Scientist: The target is the bacterial DNA-binding protein HU-beta: MNKTELINQIADKTSLTKKDSEKAVNAFIETVTESLKSSNDVQLIGFGSFQVKHRAARDGRNPKTGEPLKIAAANVPSFKAGQRLKEAVK

The starting design is an 84-residue minibinder: SRTNRILIELGMKLLDKAPDSPIAKRVKEALKKFDPDNKKILAYMATAFLAILEGRALYKAGKKKEADRMYEEALKIIEAALKQ

This is the structural model for those sequences.
């Protein structure tokens, strides 16, 4: 399912126009992106949450040379599925 | 922001399609109180909008009690955001 098909399904399920459904999808994507940039999770009760995982810097080794190296901290966007969604796909 | 204004407008349109739901009316009245330029409510706005959207889909499918539970969830989110 691509973005256009998603928009059409939303319009059908809600009786919004396709134009309003497209606005809704675009505004949601933009809002989630902006929220995560500000380090604010987006929790959708019964579905899941969008979040940023922080991975600490650590010491490691170069697997090719065996030499010590520093592995930098990183921020990674992620989605954590909620229980209802997990059950739905079993 | 323009994004928040769009979601508020569309939320109200969706809630107007459930005129016999007292909870949907309460959600609409609470949504009118949002300041669309308040950056602290971005996550709340997206979350509330999806609850309203799911509630509308359930309502159209004839699942009125389930729709009202989603509208009640939206109301809780909006009320929490108004305290920000």

Where do they meet?

Colleague: The site spans the target's helical surface around T14, D20, A24, A27, F28, E30 and T31, the loop at S15 and L16, and a strand and loop running from V42 to I45. The binder covers it mainly with helices 1 and 3. All the structures and binding effects here are computed rather than measured.

Scientist: Each step mutates the best binder so far, the parent sequence. Does T47N favour binding or disfavour it?

Colleague: Neither, the prediction suggests. On binder helix 3, T47 hydrogen-bonds to the backbone of target Q43 and rests against L44. Asparagine keeps both contacts and adds a bond to the target's I45 backbone, while binder L53 loses touch with target I10. The parent sequence stays.

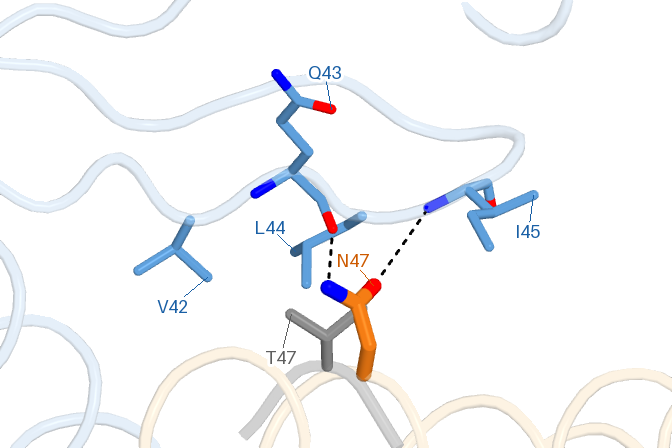
T47N, with the old side chain in gray, the new one in orange, and target V42, Q43, L44 and I45 in blue. Each close-up shows one of several predicted models, with close polar atoms joined by dashes; the discussion ignores those that don't recur across predictions.

Scientist: Does I6F+A43Y improve binding?

Colleague: No, predicted binding is far worse, so both are dropped. Binder I6 on helix 1 lies against target A27, and A43 on helix 3 just grazes target S35, D41 and V42. Two aromatic rings may crowd the interface, but the variant has no reliable placement, and neither mutation can be singled out.

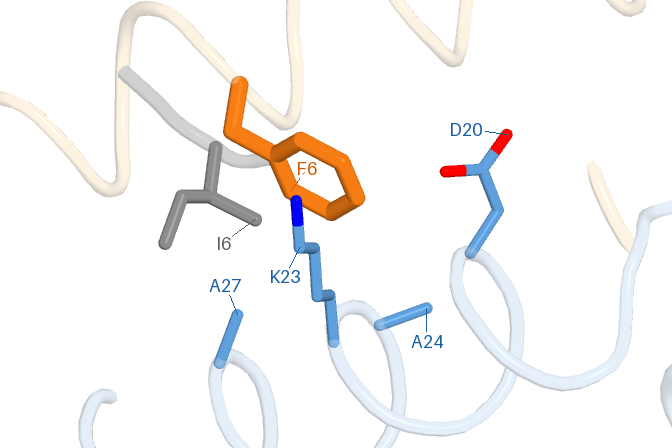
I6F beside target D20, K23, A24 and A27.

Scientist: Is T3N an improvement over the parent sequence?

Colleague: Yes, a predicted improvement, and it is carried forward. Near the start of binder helix 1, threonine touches target A27 and T31 and hydrogen-bonds to E30. Asparagine keeps that bond and the A27 contact, but leans against E30 instead of T31. Its amide may suit this polar edge better.

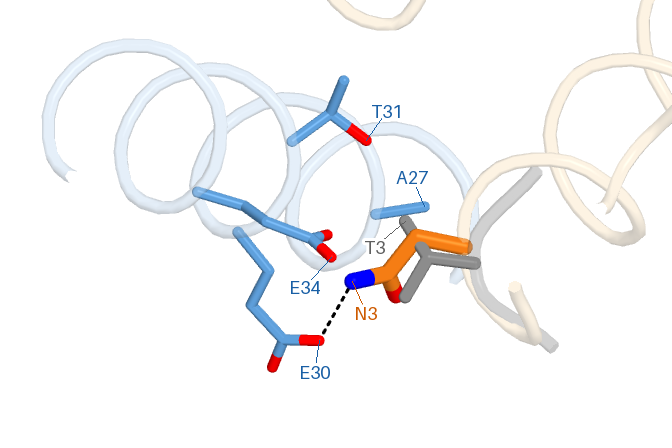
T3N beside target A27, E30, T31 and E34.

Scientist: Should I worry about L14S+A46W, or welcome it?

Colleague: Worry, as binding is predicted to worsen greatly. Binder L14 on helix 1 covers target T14 and L16, while A46 on helix 3 meets target F28. Serine removes nonpolar surface and tryptophan adds bulk, so either could be responsible. No dependable complex emerges, and neither is kept.

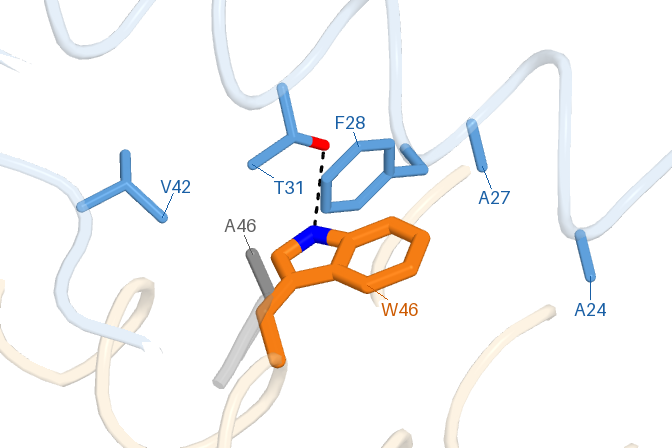
A46W beside target A24, A27, F28, T31 and V42.

Scientist: Would the binder bind better or worse after L14W?

Colleague: Far worse, by the prediction, so leucine stays. The variant's position is too uncertain to say what replaces the contacts with target T14 and L16. I infer that a broad, rigid ring fits poorly there, even though it is hydrophobic.

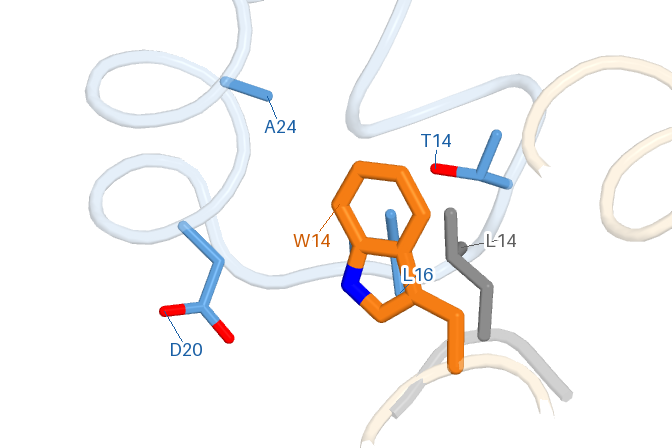
L14W beside target T14, L16, D20 and A24.

Scientist: How would binding shift with L7F+T47N?

Colleague: It is expected to strengthen, and both join the parent sequence. On binder helix 1, L7 touches only target A27, whereas phenylalanine also reaches F28 and T31. Binder N47 again adds its bond to the target's I45 backbone. Binder I77 now meets I45 too, though binder A46 loses target F28. T47N alone is neutral in the starting design, which points to L7F or the combination.

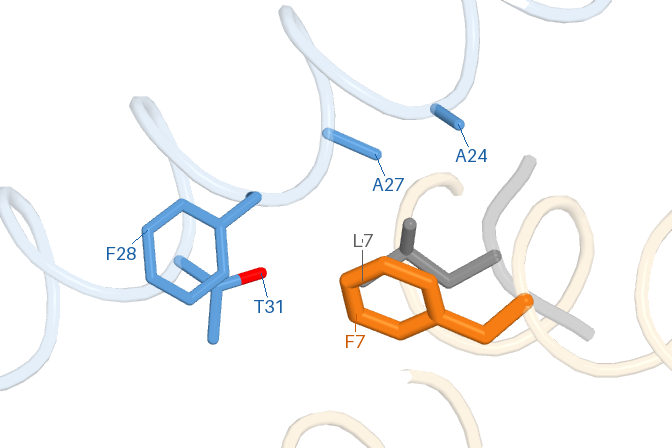
L7F beside target A24, A27, F28 and T31.

Scientist: Does A46L favour binding or disfavour it?

Colleague: It favours binding in the prediction, and is kept. Binder A46 now only brushes target T31, while leucine reaches target F28 and L44, plausibly filling a hydrophobic gap between helix and strand. Binder F7 and L50 give up their own F28 contacts, and binder N3 moves its hydrogen bond from target E30 to T31.

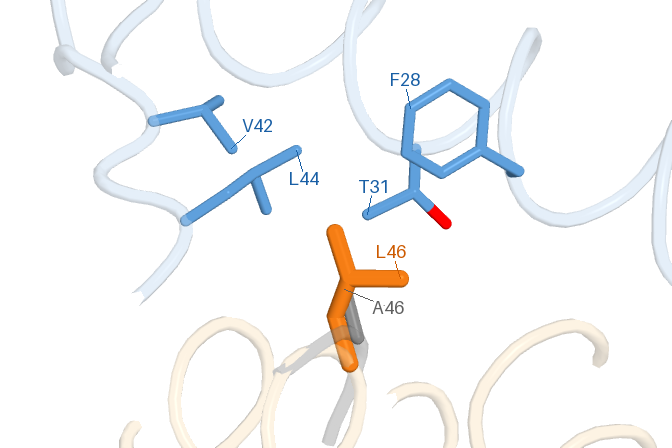
A46L beside target F28, T31, V42 and L44.

Scientist: Does R56V improve binding?

Colleague: No, it's predicted to be roughly neutral, so arginine stays. On binder helix 3, R56 lies against target T14 and hydrogen-bonds to its backbone and to S15. Valine keeps only the packing. Binder K60 loses its bond to the target's D12 backbone but settles against T14 and S15, and binder K17 reaches target L16, which may compensate.

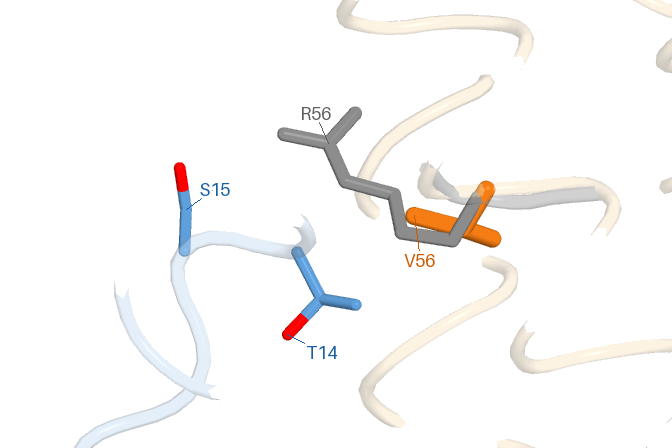
R56V beside target T14 and S15.

Scientist: Is N47M an improvement over the parent sequence?

Colleague: No, predicted binding falls, and it is dropped. Binder N47 bonds to the backbone at target Q43 and I45. Methionine has no amide to do that, and only skims target Q43 and L44. Among other shifts, binder L46 loses target L44 and binder I77 loses target I45. The exposed backbone seems to prefer a polar partner.

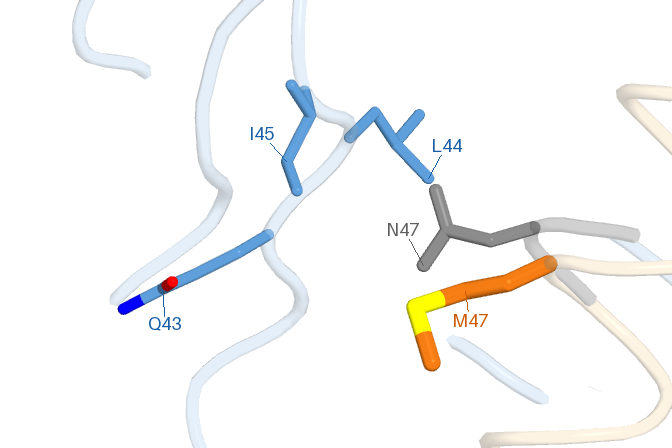
N47M beside target Q43, L44 and I45.

Scientist: Is N47S+G55A cause for concern or for hope?

Colleague: Concern, since binding is predicted to worsen, and neither is kept. Serine loses both bonds to the target backbone, perhaps because it is too short, although binder L46 gains target T31 and binder L50 gains target F28. Position 55 on helix 3 makes no lasting target contact either way, but could still contribute through the fold.

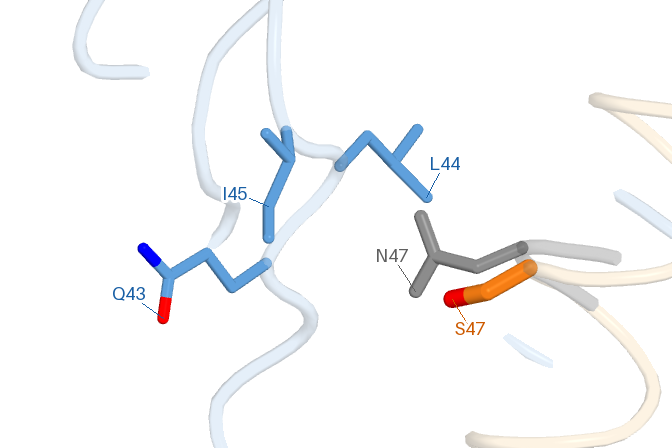
N47S beside target Q43, L44 and I45.

Scientist: Would binding be better or worse after L10P+R56Y?

Colleague: Much worse, as modelled, so the parent sequence stands. Binder L10 sits against target D20 and A24, and R56 engages target T14 and S15, but the variant's contacts are uncertain. Proline lacks the backbone hydrogen a helix needs and may disrupt helix 1, though tyrosine's share is unknown.

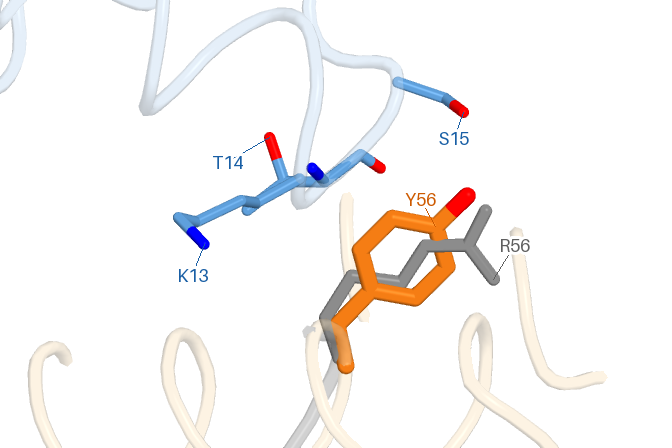
R56Y beside target K13, T14 and S15, with the variant laid onto the parent sequence's pose.

Scientist: How would binding shift with R56L?

Colleague: It is predicted to weaken, so R56 remains. Like valine, leucine touches target T14 without arginine's hydrogen bonds, and binder K60 loses its bond to target D12. Since valine is tolerated, those losses alone can't explain it. Here binder A57 also loses target K13, and the extra lysine contacts seen with valine are absent, which may matter.

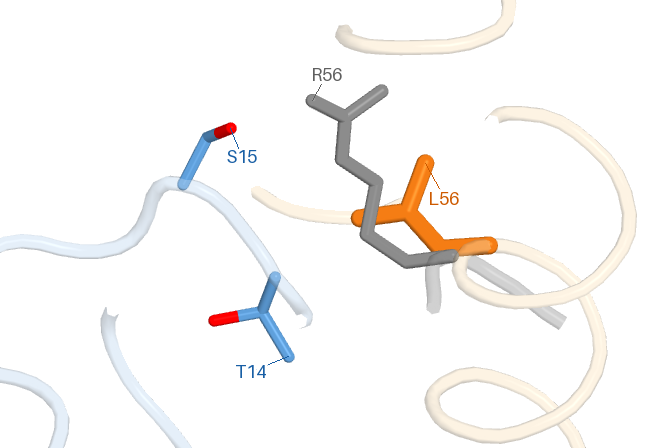
R56L beside target T14 and S15.

Scientist: Does L42A+E54Q favour binding or disfavour it?

Colleague: The prediction favours it, and both helix 3 mutations are carried forward. Alanine gives up leucine's contact with target T31, and position 54 has no stable target contact before or after. Binder N3 returns its hydrogen bond from target T31 to E30. These contacts don't explain the gain, and neither mutation can take sole credit.

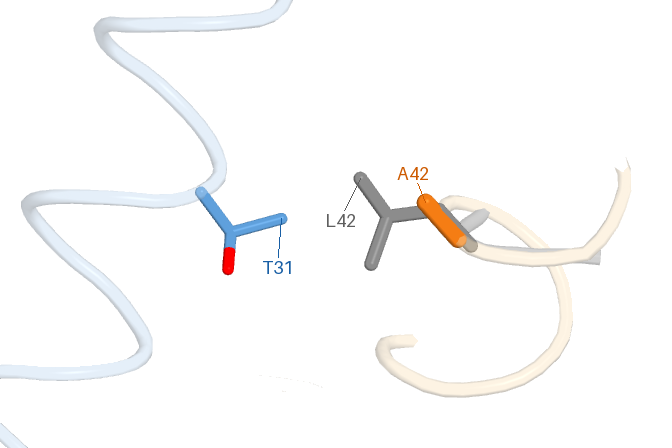
L42A beside target T31.

Scientist: Does L46N+R56K improve binding?

Colleague: No, it makes predicted binding far worse, and both are dropped. Binder L46 now touches target F28, T31 and L44; asparagine loses L44 and puts an amide in largely nonpolar surroundings. Lysine at 56 still touches target T14 but loses the bonds to T14 and S15. I suspect the cost of burying that amide, but the effects aren't separated.

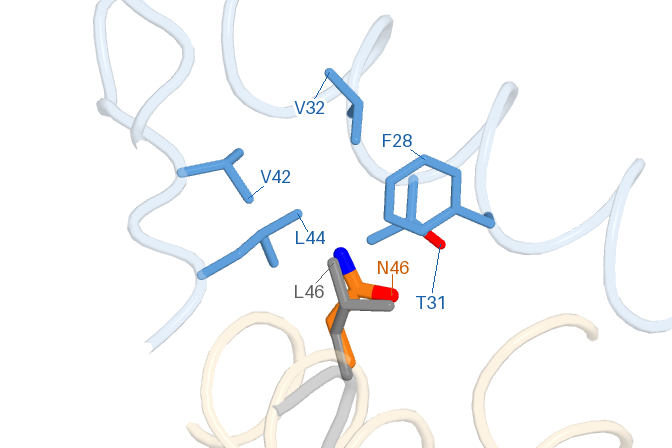
L46N beside target F28, T31, V32, V42 and L44.

Scientist: Is L46W an improvement over the parent sequence?

Colleague: No, it's a large predicted setback, so leucine stays. Tryptophan touches target T31 and V42 but abandons F28 and L44. Binder N47 also loses target L44 and its bond to I45, and binder I77 loses I45. The ring seems too large for the gap, disturbing the neighbouring contacts as well.

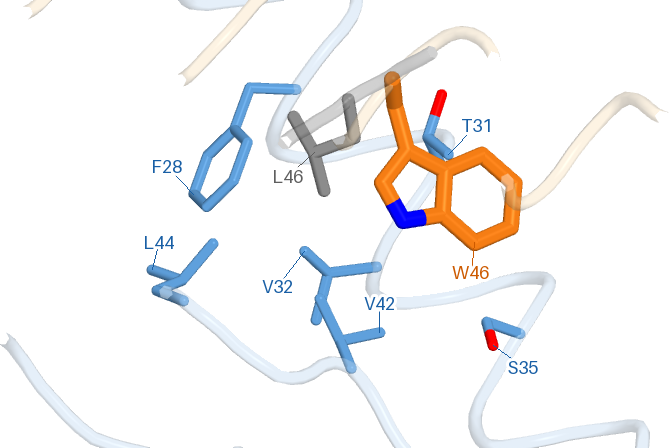
L46W beside target F28, T31, V32, S35, V42 and L44.

Scientist: Should I worry about R56N, or welcome it?

Colleague: Neither, it seems to leave predicted binding alone, and the parent sequence is unchanged. Asparagine gives up arginine's contacts with target T14 and bonds to both the backbone and side chain of S15. Binder K60 trades its bond to target S15 for the T14 backbone, so the two appear to swap duties.

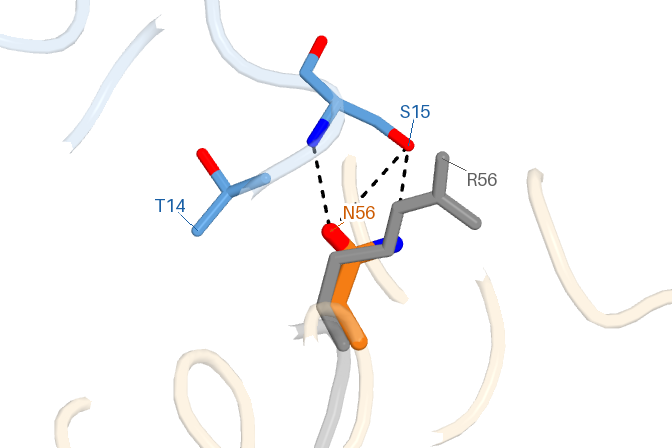
R56N beside target T14 and S15.

Scientist: Would the binder bind better or worse after R2N+N47Y?

Colleague: Worse, according to the prediction, and neither is kept. On binder helix 1, R2N removes the positive charge and its salt bridge to target E30. Tyrosine at 47 still touches target L44 but loses the backbone bonds to Q43 and I45. Either loss could contribute.

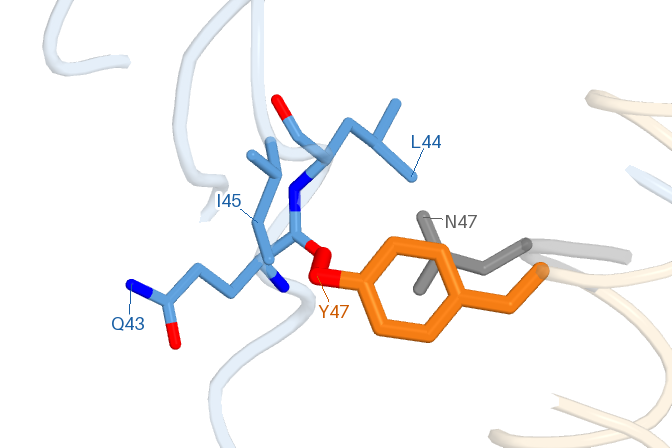
N47Y beside target Q43, L44 and I45.

Scientist: Which design comes out best overall?

Colleague: The one carrying T3N+L7F+L42A+A46L+T47N+E54Q. It is predicted to bind far better than the start, with a confidently modelled interface. Its sequence is: SRNNRIFIELGMKLLDKAPDSPIAKRVKEALKKFDPDNKKIAAYMLNAFLAILQGRALYKAGKKKEADRMYEEALKIIEAALKQ

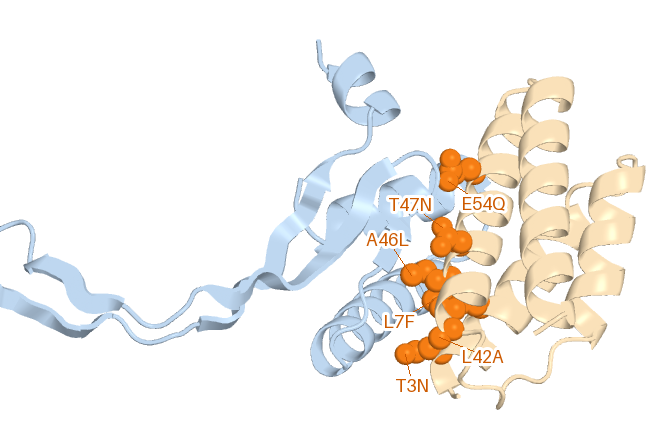
The whole final complex, with the target in pale blue, the binder in pale orange, and side chains that differ from the start as orange spheres.

Scientist: So what does this target want from a binder?

Colleague: The predictions favour a closely fitted hydrophobic centre. Leucine at binder position 46 spans target F28, T31 and L44, where alanine seems too small and tryptophan too large. Around it, binder I6, F7, L10 and F49 cover target A24 and A27, binder L14 and L53 meet target T14, and binder L50 and I77 meet target L44 and I45.

At the edges they favour polar partners: asparagine at 47 for the target's Q43 and I45 backbone, and asparagine at 3 near target E30. The best design also has salt bridges from binder R2 to target E30 and from binder K13 to target D20. Position 56 accepts arginine, asparagine or valine, though leucine fares worse.

They argue against tryptophan at 14 or 46 and methionine at 47. More tentatively, since these come in pairs, avoid proline within helix 1, aromatic rings at 6 and 43, small polar residues at 14 or 46, and serine or tyrosine in place of the backbone-bonding amide at 47.